# A minibinder against a LysM domain protein from Microbacterium

The surface covered by the binder consisted mostly of loops, with short stretches of strand and helix, and it mixed aromatic side chains with glycines and small polar residues. It belonged to a LysM peptidoglycan-binding domain-containing protein from Microbacterium. Every structure and outcome described here was computed, and none was measured.

Target sequence: MTPRPNGTYIPGGGFGDCAESAYIHMGSQDGQAPTASLSGKLVDTGVREFAAGTPTLTEDGLIATYTVAPGDTPAAIGDRFCIWNGMSLTTLNGIPGSTAIQPGQVLVLDPAAVPGFVFDYPYDD

Starting binder: SKEKRFKRFYEDSLYYLEEEDPKAYKKFIKKVKGKDLSYEELLEILLEFAKKNGFFDLADNIKFFLKVNN

The 70-residue binder met the target through helices 1 and 4. Each variant was made from the current lead, initially the starting design, and compared with it. All mutations were in the binder.

## Helix 4 and the target's aromatic residues

The first variant changed K to Q at position 51, F to Y at 56 and F to R at 64. Of these, only F64 had steady contacts, lying against target M26, G27, S28, P34, F119 and Y121. The variant ranked far lower, and no reliable complex was predicted. A charged arginine probably suited this largely nonpolar patch poorly, although the other mutations may have contributed.

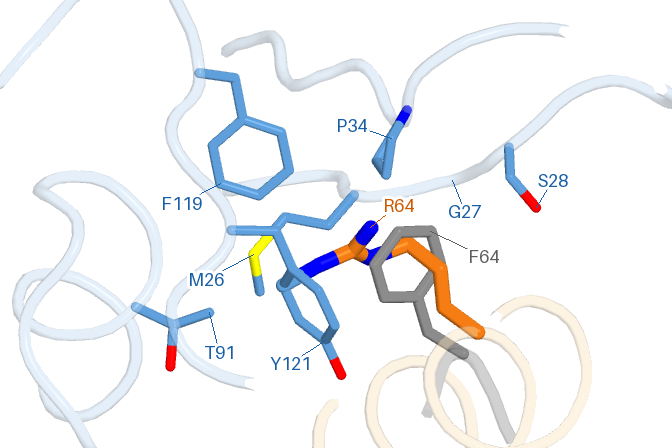
F to R at position 64, with the old side chain gray, the new one orange and target residues, including M26, P34, F119 and Y121, blue. The close-ups each come from a single predicted structure, whose polar contacts are dashed; a bond that most other predictions lack is treated as absent in the text.

Next came F to V at position 56, D to G at 60 and F to I at 64. Binder D60 had hydrogen-bonded to target Y23, a helical turn from F64 and its patch. This combination also ranked far lower, with no dependable placement on the target. Glycine has no side chain to accept that bond and tends to loosen helices, which may have compounded the loss of the ring at 64.

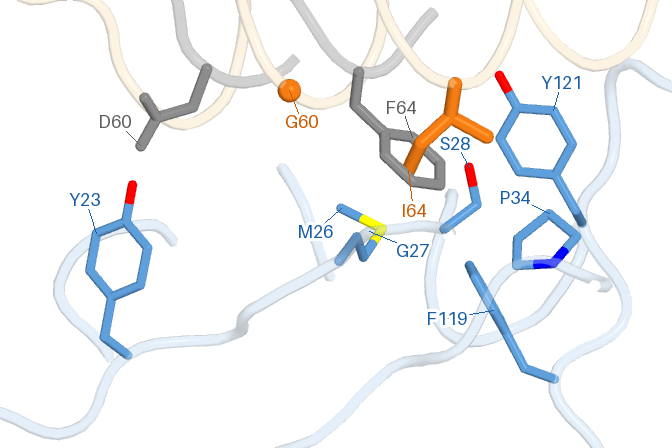
F to I at position 64 and D to G at 60, near target Y23, M26, F119 and Y121.

The third variant combined R to K at position 5, Y to W at 15, E to W at 20 and F to T at 65. R5 had rested on target Y123 and D124 and formed a salt bridge with D125. Binder Y15 had touched target S98, F65 had touched target Y123, and E20 had no steady partner. The result ranked far lower. Its binding geometry was uncertain, so contacts could not explain the drop.

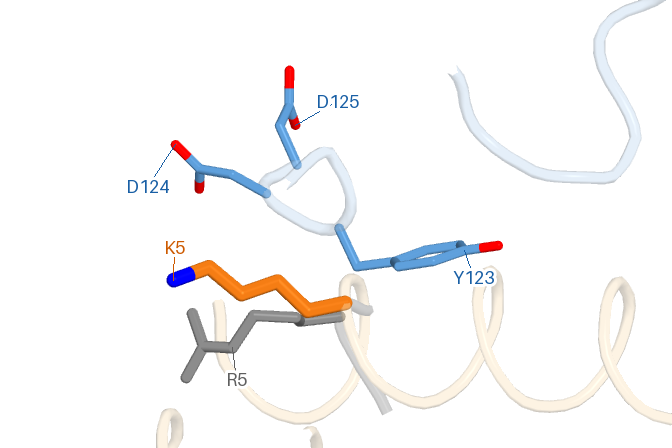
R to K at position 5, beside target Y123, D124 and D125.

F to I at position 9, D to L at 57 and D to N at 60 altered residues that had met target Y123, N85 and Y23, respectively. The variant ranked far lower and could not be placed confidently. Losing a ring beside one tyrosine, or a charged hydrogen-bond acceptor beside the other, may have been responsible.

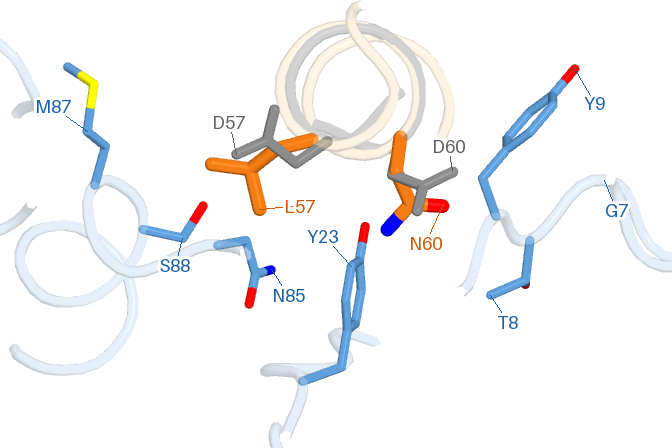
D to L at position 57 and D to N at 60, overlaid on the earlier pose near target Y23 and N85.

Another variant carried F to Q at position 56, F to L at 64 and F to I at 65, replacing the rings that lay on the target's M26 patch and Y123. It ranked lower. L64 kept part of the patch but missed target P34 and F119, while I65 still met target Y123. Q56 only grazed the target, and binder Y16 gained a hydrogen bond to the backbone of target G97. Leucine plausibly covered the patch less fully than phenylalanine.

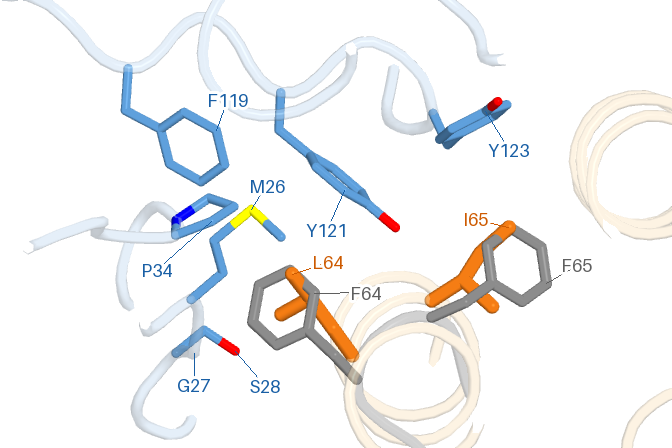
F to L at position 64 and F to I at 65, with target M26, P34, F119, Y121 and Y123.

F to L at position 9 came with D to S at 60 and N to D at 61. F9 had leaned on target Y123, while D60 and N61 had hydrogen-bonded to target Y23 and S88. Ranking far lower, this variant gave no trustworthy complex. Serine may have been too short, and an aspartate side chain cannot normally donate a hydrogen bond as asparagine can.

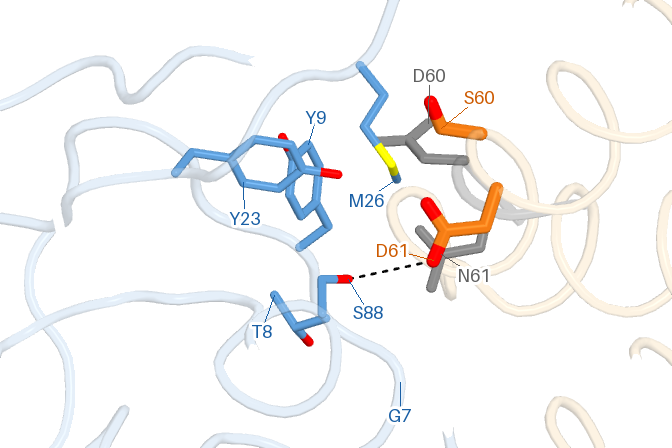
N to D at position 61 and D to S at 60, near target Y23, M26 and S88.

## The edges of the interface

The seventh variant changed R to L at position 5, Y to F at 15 and L to K at 42. R5 had contacted the target's last residues, Y123 to D125, Y15 had met target S98, and L42 had no lasting contact. It ranked higher and became the current lead, carrying all three mutations forward. L5 retained target Y123 and D124, F15 stayed on target S98, and K42 remained unengaged. The salt bridge to target D125 thus appeared dispensable. More nonpolar packing may have helped, but no mutation was tested alone.

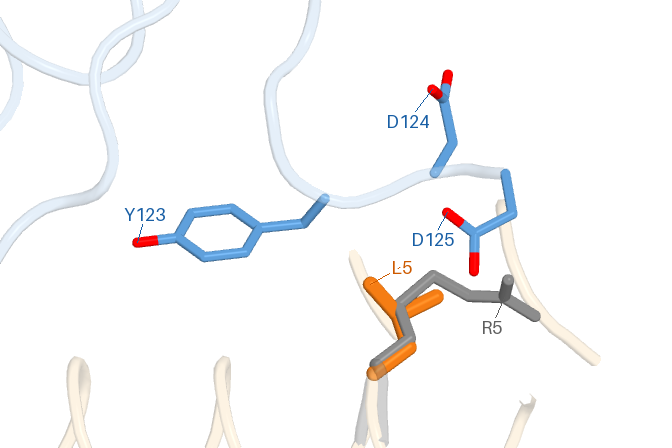
R to L at position 5, beside target Y123, D124 and D125.

E to K at position 11, D to E at 60 and K to E at 63 followed. In the current lead, E11 had no steady partner, D60 touched target T8 and hydrogen-bonded to Y23, and K63 bonded to the backbone of target N6. The variant ranked higher, and all three mutations were kept. E60 preserved the bond to target Y23, while K11 and E63 made no steady contacts. Binder F56 gained target T8, but D57 lost target Y23 and N61 lost its bond to target S88. These contacts did not readily explain the gain.

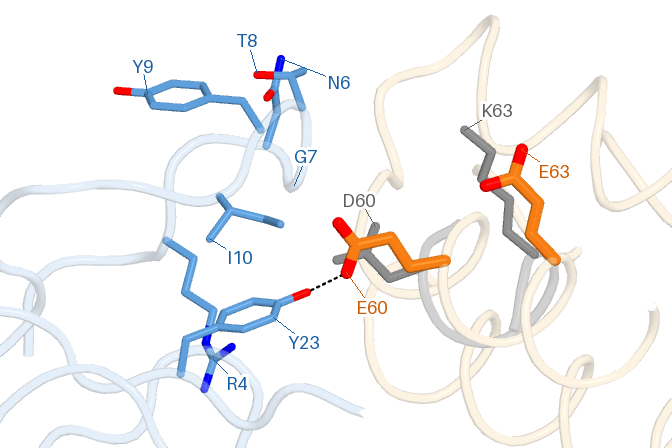
D to E at position 60 and K to E at 63, near target R4, N6, T8 and Y23.

The next set was E to Q at position 20, E to K at 44, F to Y at 55 and F to P at 56. E20 had brushed target G7 and M87, F55 had brushed target N6 and G7, and F56 had rested on target T8; E44 had no steady contact. This set ranked higher and passed whole into the current lead. P56 settled against target W84, whereas the other new residues made little or no contact. Binder F15 gained target M87, and D57 and N61 recovered target Y23 and S88. Proline is often tolerated at the start of a helix and packs well on aromatic rings, so it may have helped seat helix 4.

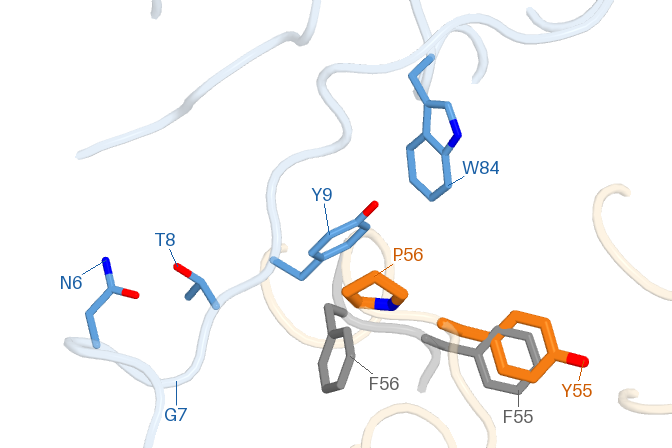
F to P at position 56 and F to Y at 55, near target N6, G7, T8 and W84.

## The target's W84 to S98 region and its neighbours

F to M at position 9, P to H at 56 and D to N at 57 were tried together. F9 had touched target Y123, P56 target W84, and D57 target Y23, W84 and N85. The variant ranked far lower. M9 still reached target Y123, but H56 bonded to the backbone of target T8, and N57 kept only target Y23. Binder N61 also lost its hydrogen bond. Withdrawal from the target's W84 to S88 stretch probably outweighed new contacts along helix 1.

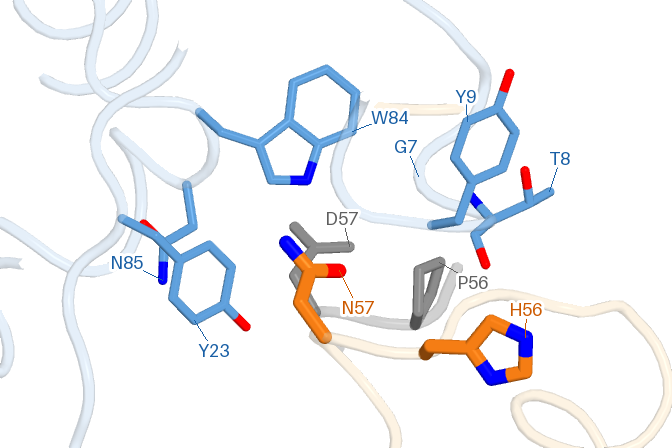
P to H at position 56 and D to N at 57, with target T8, Y23, W84 and N85.

The eleventh variant made D to S at position 12, P to E at 56, D to N at 57 and N to H at 69. D12 had hydrogen-bonded to target S98, Y123 and the G97 backbone. Binder P56 and D57 had shared target W84, and N69 had bonded to the backbone of target Y123. It ranked far lower, and the binder shifted. S12 now skimmed target W84 to M87, E56 and N57 lay by target G97, and H69 had no steady partner. Removing several polar anchors plausibly let the helices slip.

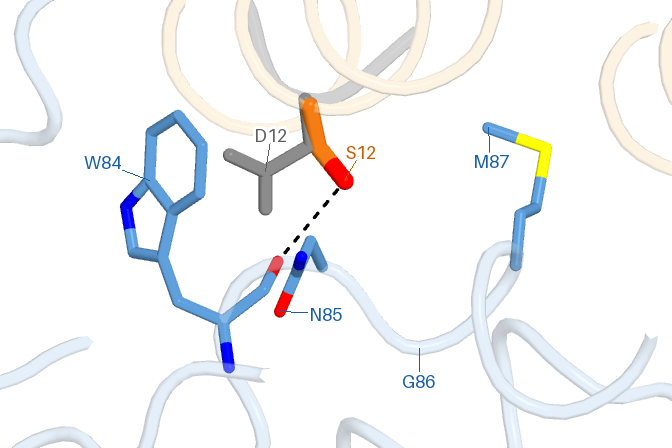
D to S at position 12, with the earlier binder overlaid on the variant's pose near target W84, N85, G86 and M87.

L to R at position 5 was then joined by F to A at 15 and N to F at 61. L5 had touched target Y123 and D124, F15 had covered target M87, G97 and S98, and N61 had bonded to target S88. Together they ranked far lower. R5 restored the salt bridge to target D125, but A15 scarcely reached target M87, F61 lay on target Y123, and P56 left target W84. The salt bridge apparently could not offset the lost packing and hydrogen bond.

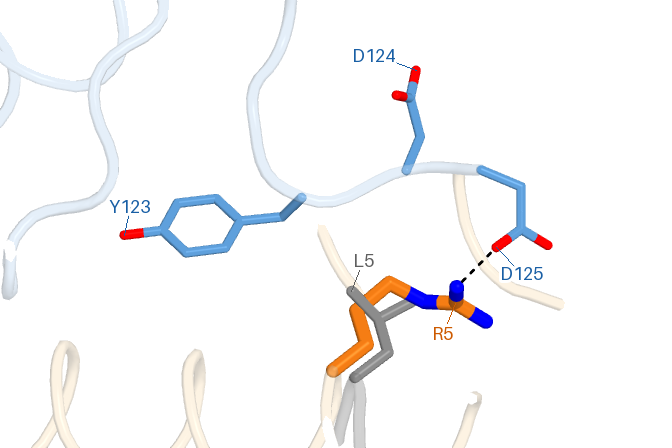
L to R at position 5, beside target Y123, D124 and D125.

Another variant combined F to A at position 15, E to D at 19, P to E at 56 and E to D at 60. F15 and E19 had both touched target M87, P56 had met target W84, and E60 had lain against and bonded to target Y23. It ranked far lower. Of the new residues, only D60 held a steady contact, its bond to target Y23. Shorter side chains at 15 and 19 probably left target M87 less covered, while target W84 lost both binder partners, 56 and 57.

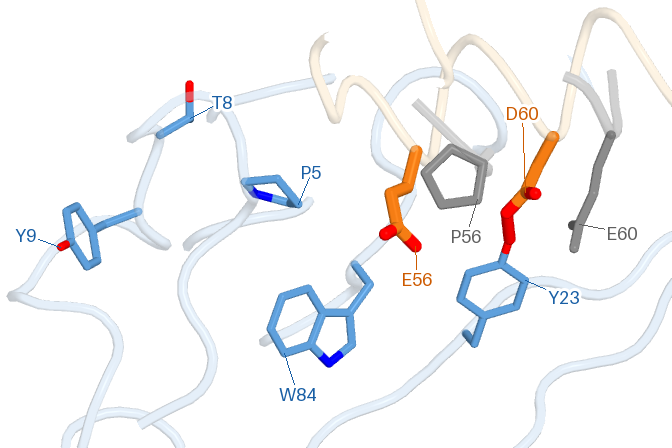
P to E at position 56 and E to D at 60, near target T8, Y23 and W84.

## The hydrogen bonds around target S88 and Y123

D to F at position 12, Y to W at 16 and N to L at 69 came next. D12 and N69 had both hydrogen-bonded to target Y123, and Y16 had rested on target M87. The variant ranked far lower, with no credible bound arrangement. Phenylalanine and leucine side chains cannot make those bonds, and extra bulk may have crowded helix 1.

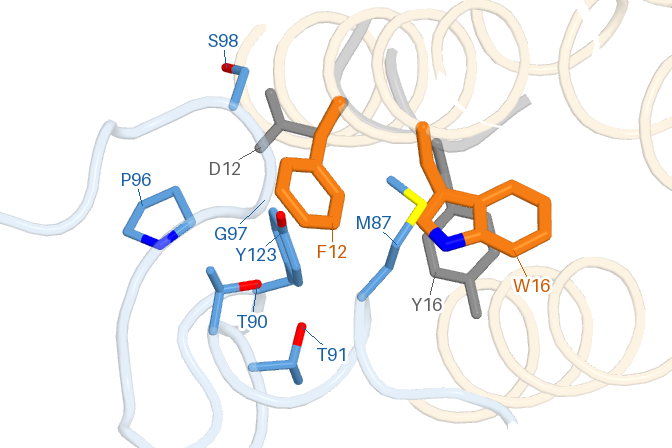
D to F at position 12 and Y to W at 16, overlaid on the earlier pose near target M87, G97, S98 and Y123.

The fifteenth variant changed K to M at position 2, E to Q at 60 and N to Q at 61. K2 had only grazed target D125, while E60 and N61 had bonded to target Y23 and S88. These modest changes ranked far lower and left the pose unresolved. Charge at 60 or side-chain length at 61 may have mattered.

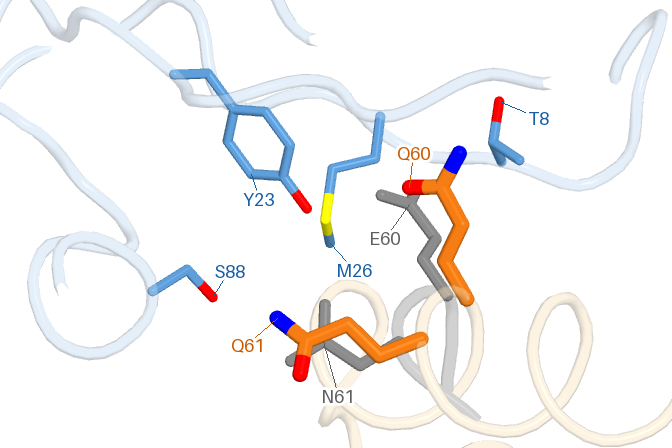
E to Q at position 60 and N to Q at 61, overlaid on the earlier pose near target Y23 and S88.

R to T at position 8 accompanied F to L at 15 and N to F at 69. R8 had brushed target Y123, N69 had bonded to that residue's backbone, and F15 had spanned target M87, G97 and S98. The ranking was far lower, and no reliable pose emerged. Loss of the ring at 15 or the amide at 69 offered a plausible cause.

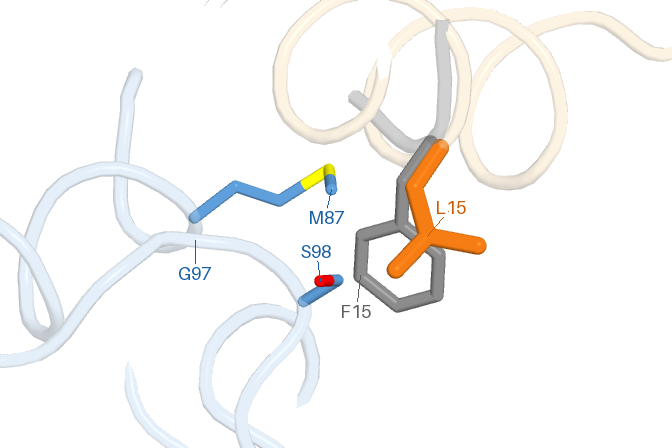
F to L at position 15, overlaid on the earlier pose beside target M87, G97 and S98.

F to A at position 15 and N to F at 61 returned, now with E to K at 18 and A to V at 24, two sites without steady contacts. F15 had covered target M87, G97 and S98, and N61 had bonded to target S88. This variant ranked lower. A15 disengaged, binder E19 lost target M87, and F61 lay against target M87 and Y123. The new packing seemingly did not replace what was removed.

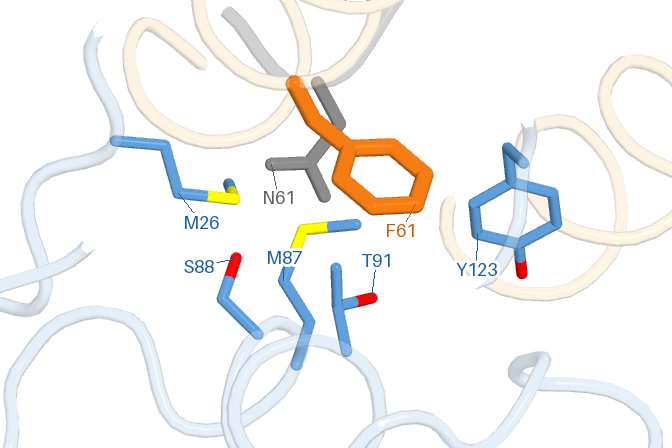
N to F at position 61, among target M87, S88, T91 and Y123.

The eighteenth variant carried D to E at position 12, N to V at 61, F to M at 64 and F to H at 65. D12 had bonded to target G97, S98 and Y123, and N61 to target S88, while the phenylalanines had covered the target's M26 patch and Y123. It ranked far lower and lacked a convincing complex. Polar and aromatic contacts were altered together, so their effects could not be separated.

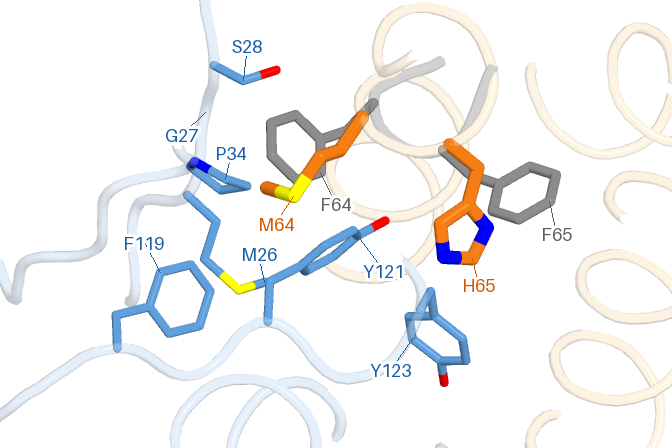
F to M at position 64 and F to H at 65, with target M26, P34, F119, Y121 and Y123.

## The interface as a whole

The best design was the ninth variant, which ranked far higher than the start and had a confidently predicted interface. Its accumulated mutations gave it L5, K11, F15, Q20, K42, K44, Y55, P56, E60 and E63.

Final binder: SKEKLFKRFYKDSLFYLEEQDPKAYKKFIKKVKGKDLSYEEKLKILLEFAKKNGYPDLAENIEFFLKVNN

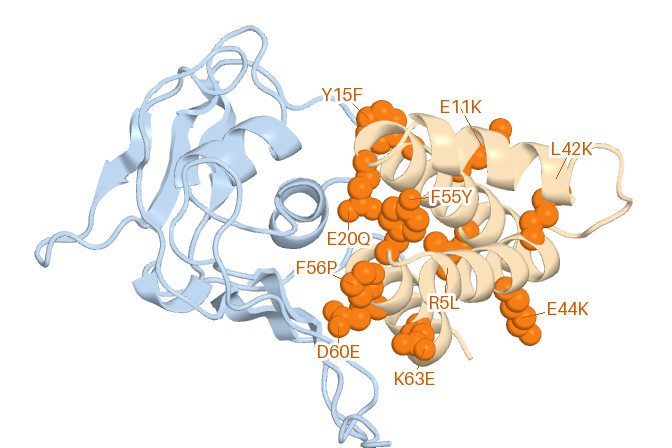
The final complex, with the target pale blue, the binder pale orange and side chains that differ from the start as orange spheres.

Because mutations came in groups, preferences at single positions remained inferences. The predictions favored phenylalanine at binder position 64 over target M26, P34, F119 and Y121, at 9 and 65 against target Y123, and at 15 across target M87, G97 and S98. Toward the edges, they favored designs with leucine at 5 and with proline at 56, the latter against target W84.

Among the binder's polar residues, they favored aspartate at 12 for target G97, S98 and Y123, aspartate at 57 and glutamate at 60 beside target Y23, and asparagines at 61 and 69 for target S88 and the Y123 backbone. The changes to avoid, by the same predictions, were replacing the phenylalanines at 9, 15, 64 and 65 with smaller, aliphatic or charged side chains, removing the acid at 57 or 60, and trading the hydrogen-bonding residues for hydrophobic bulk.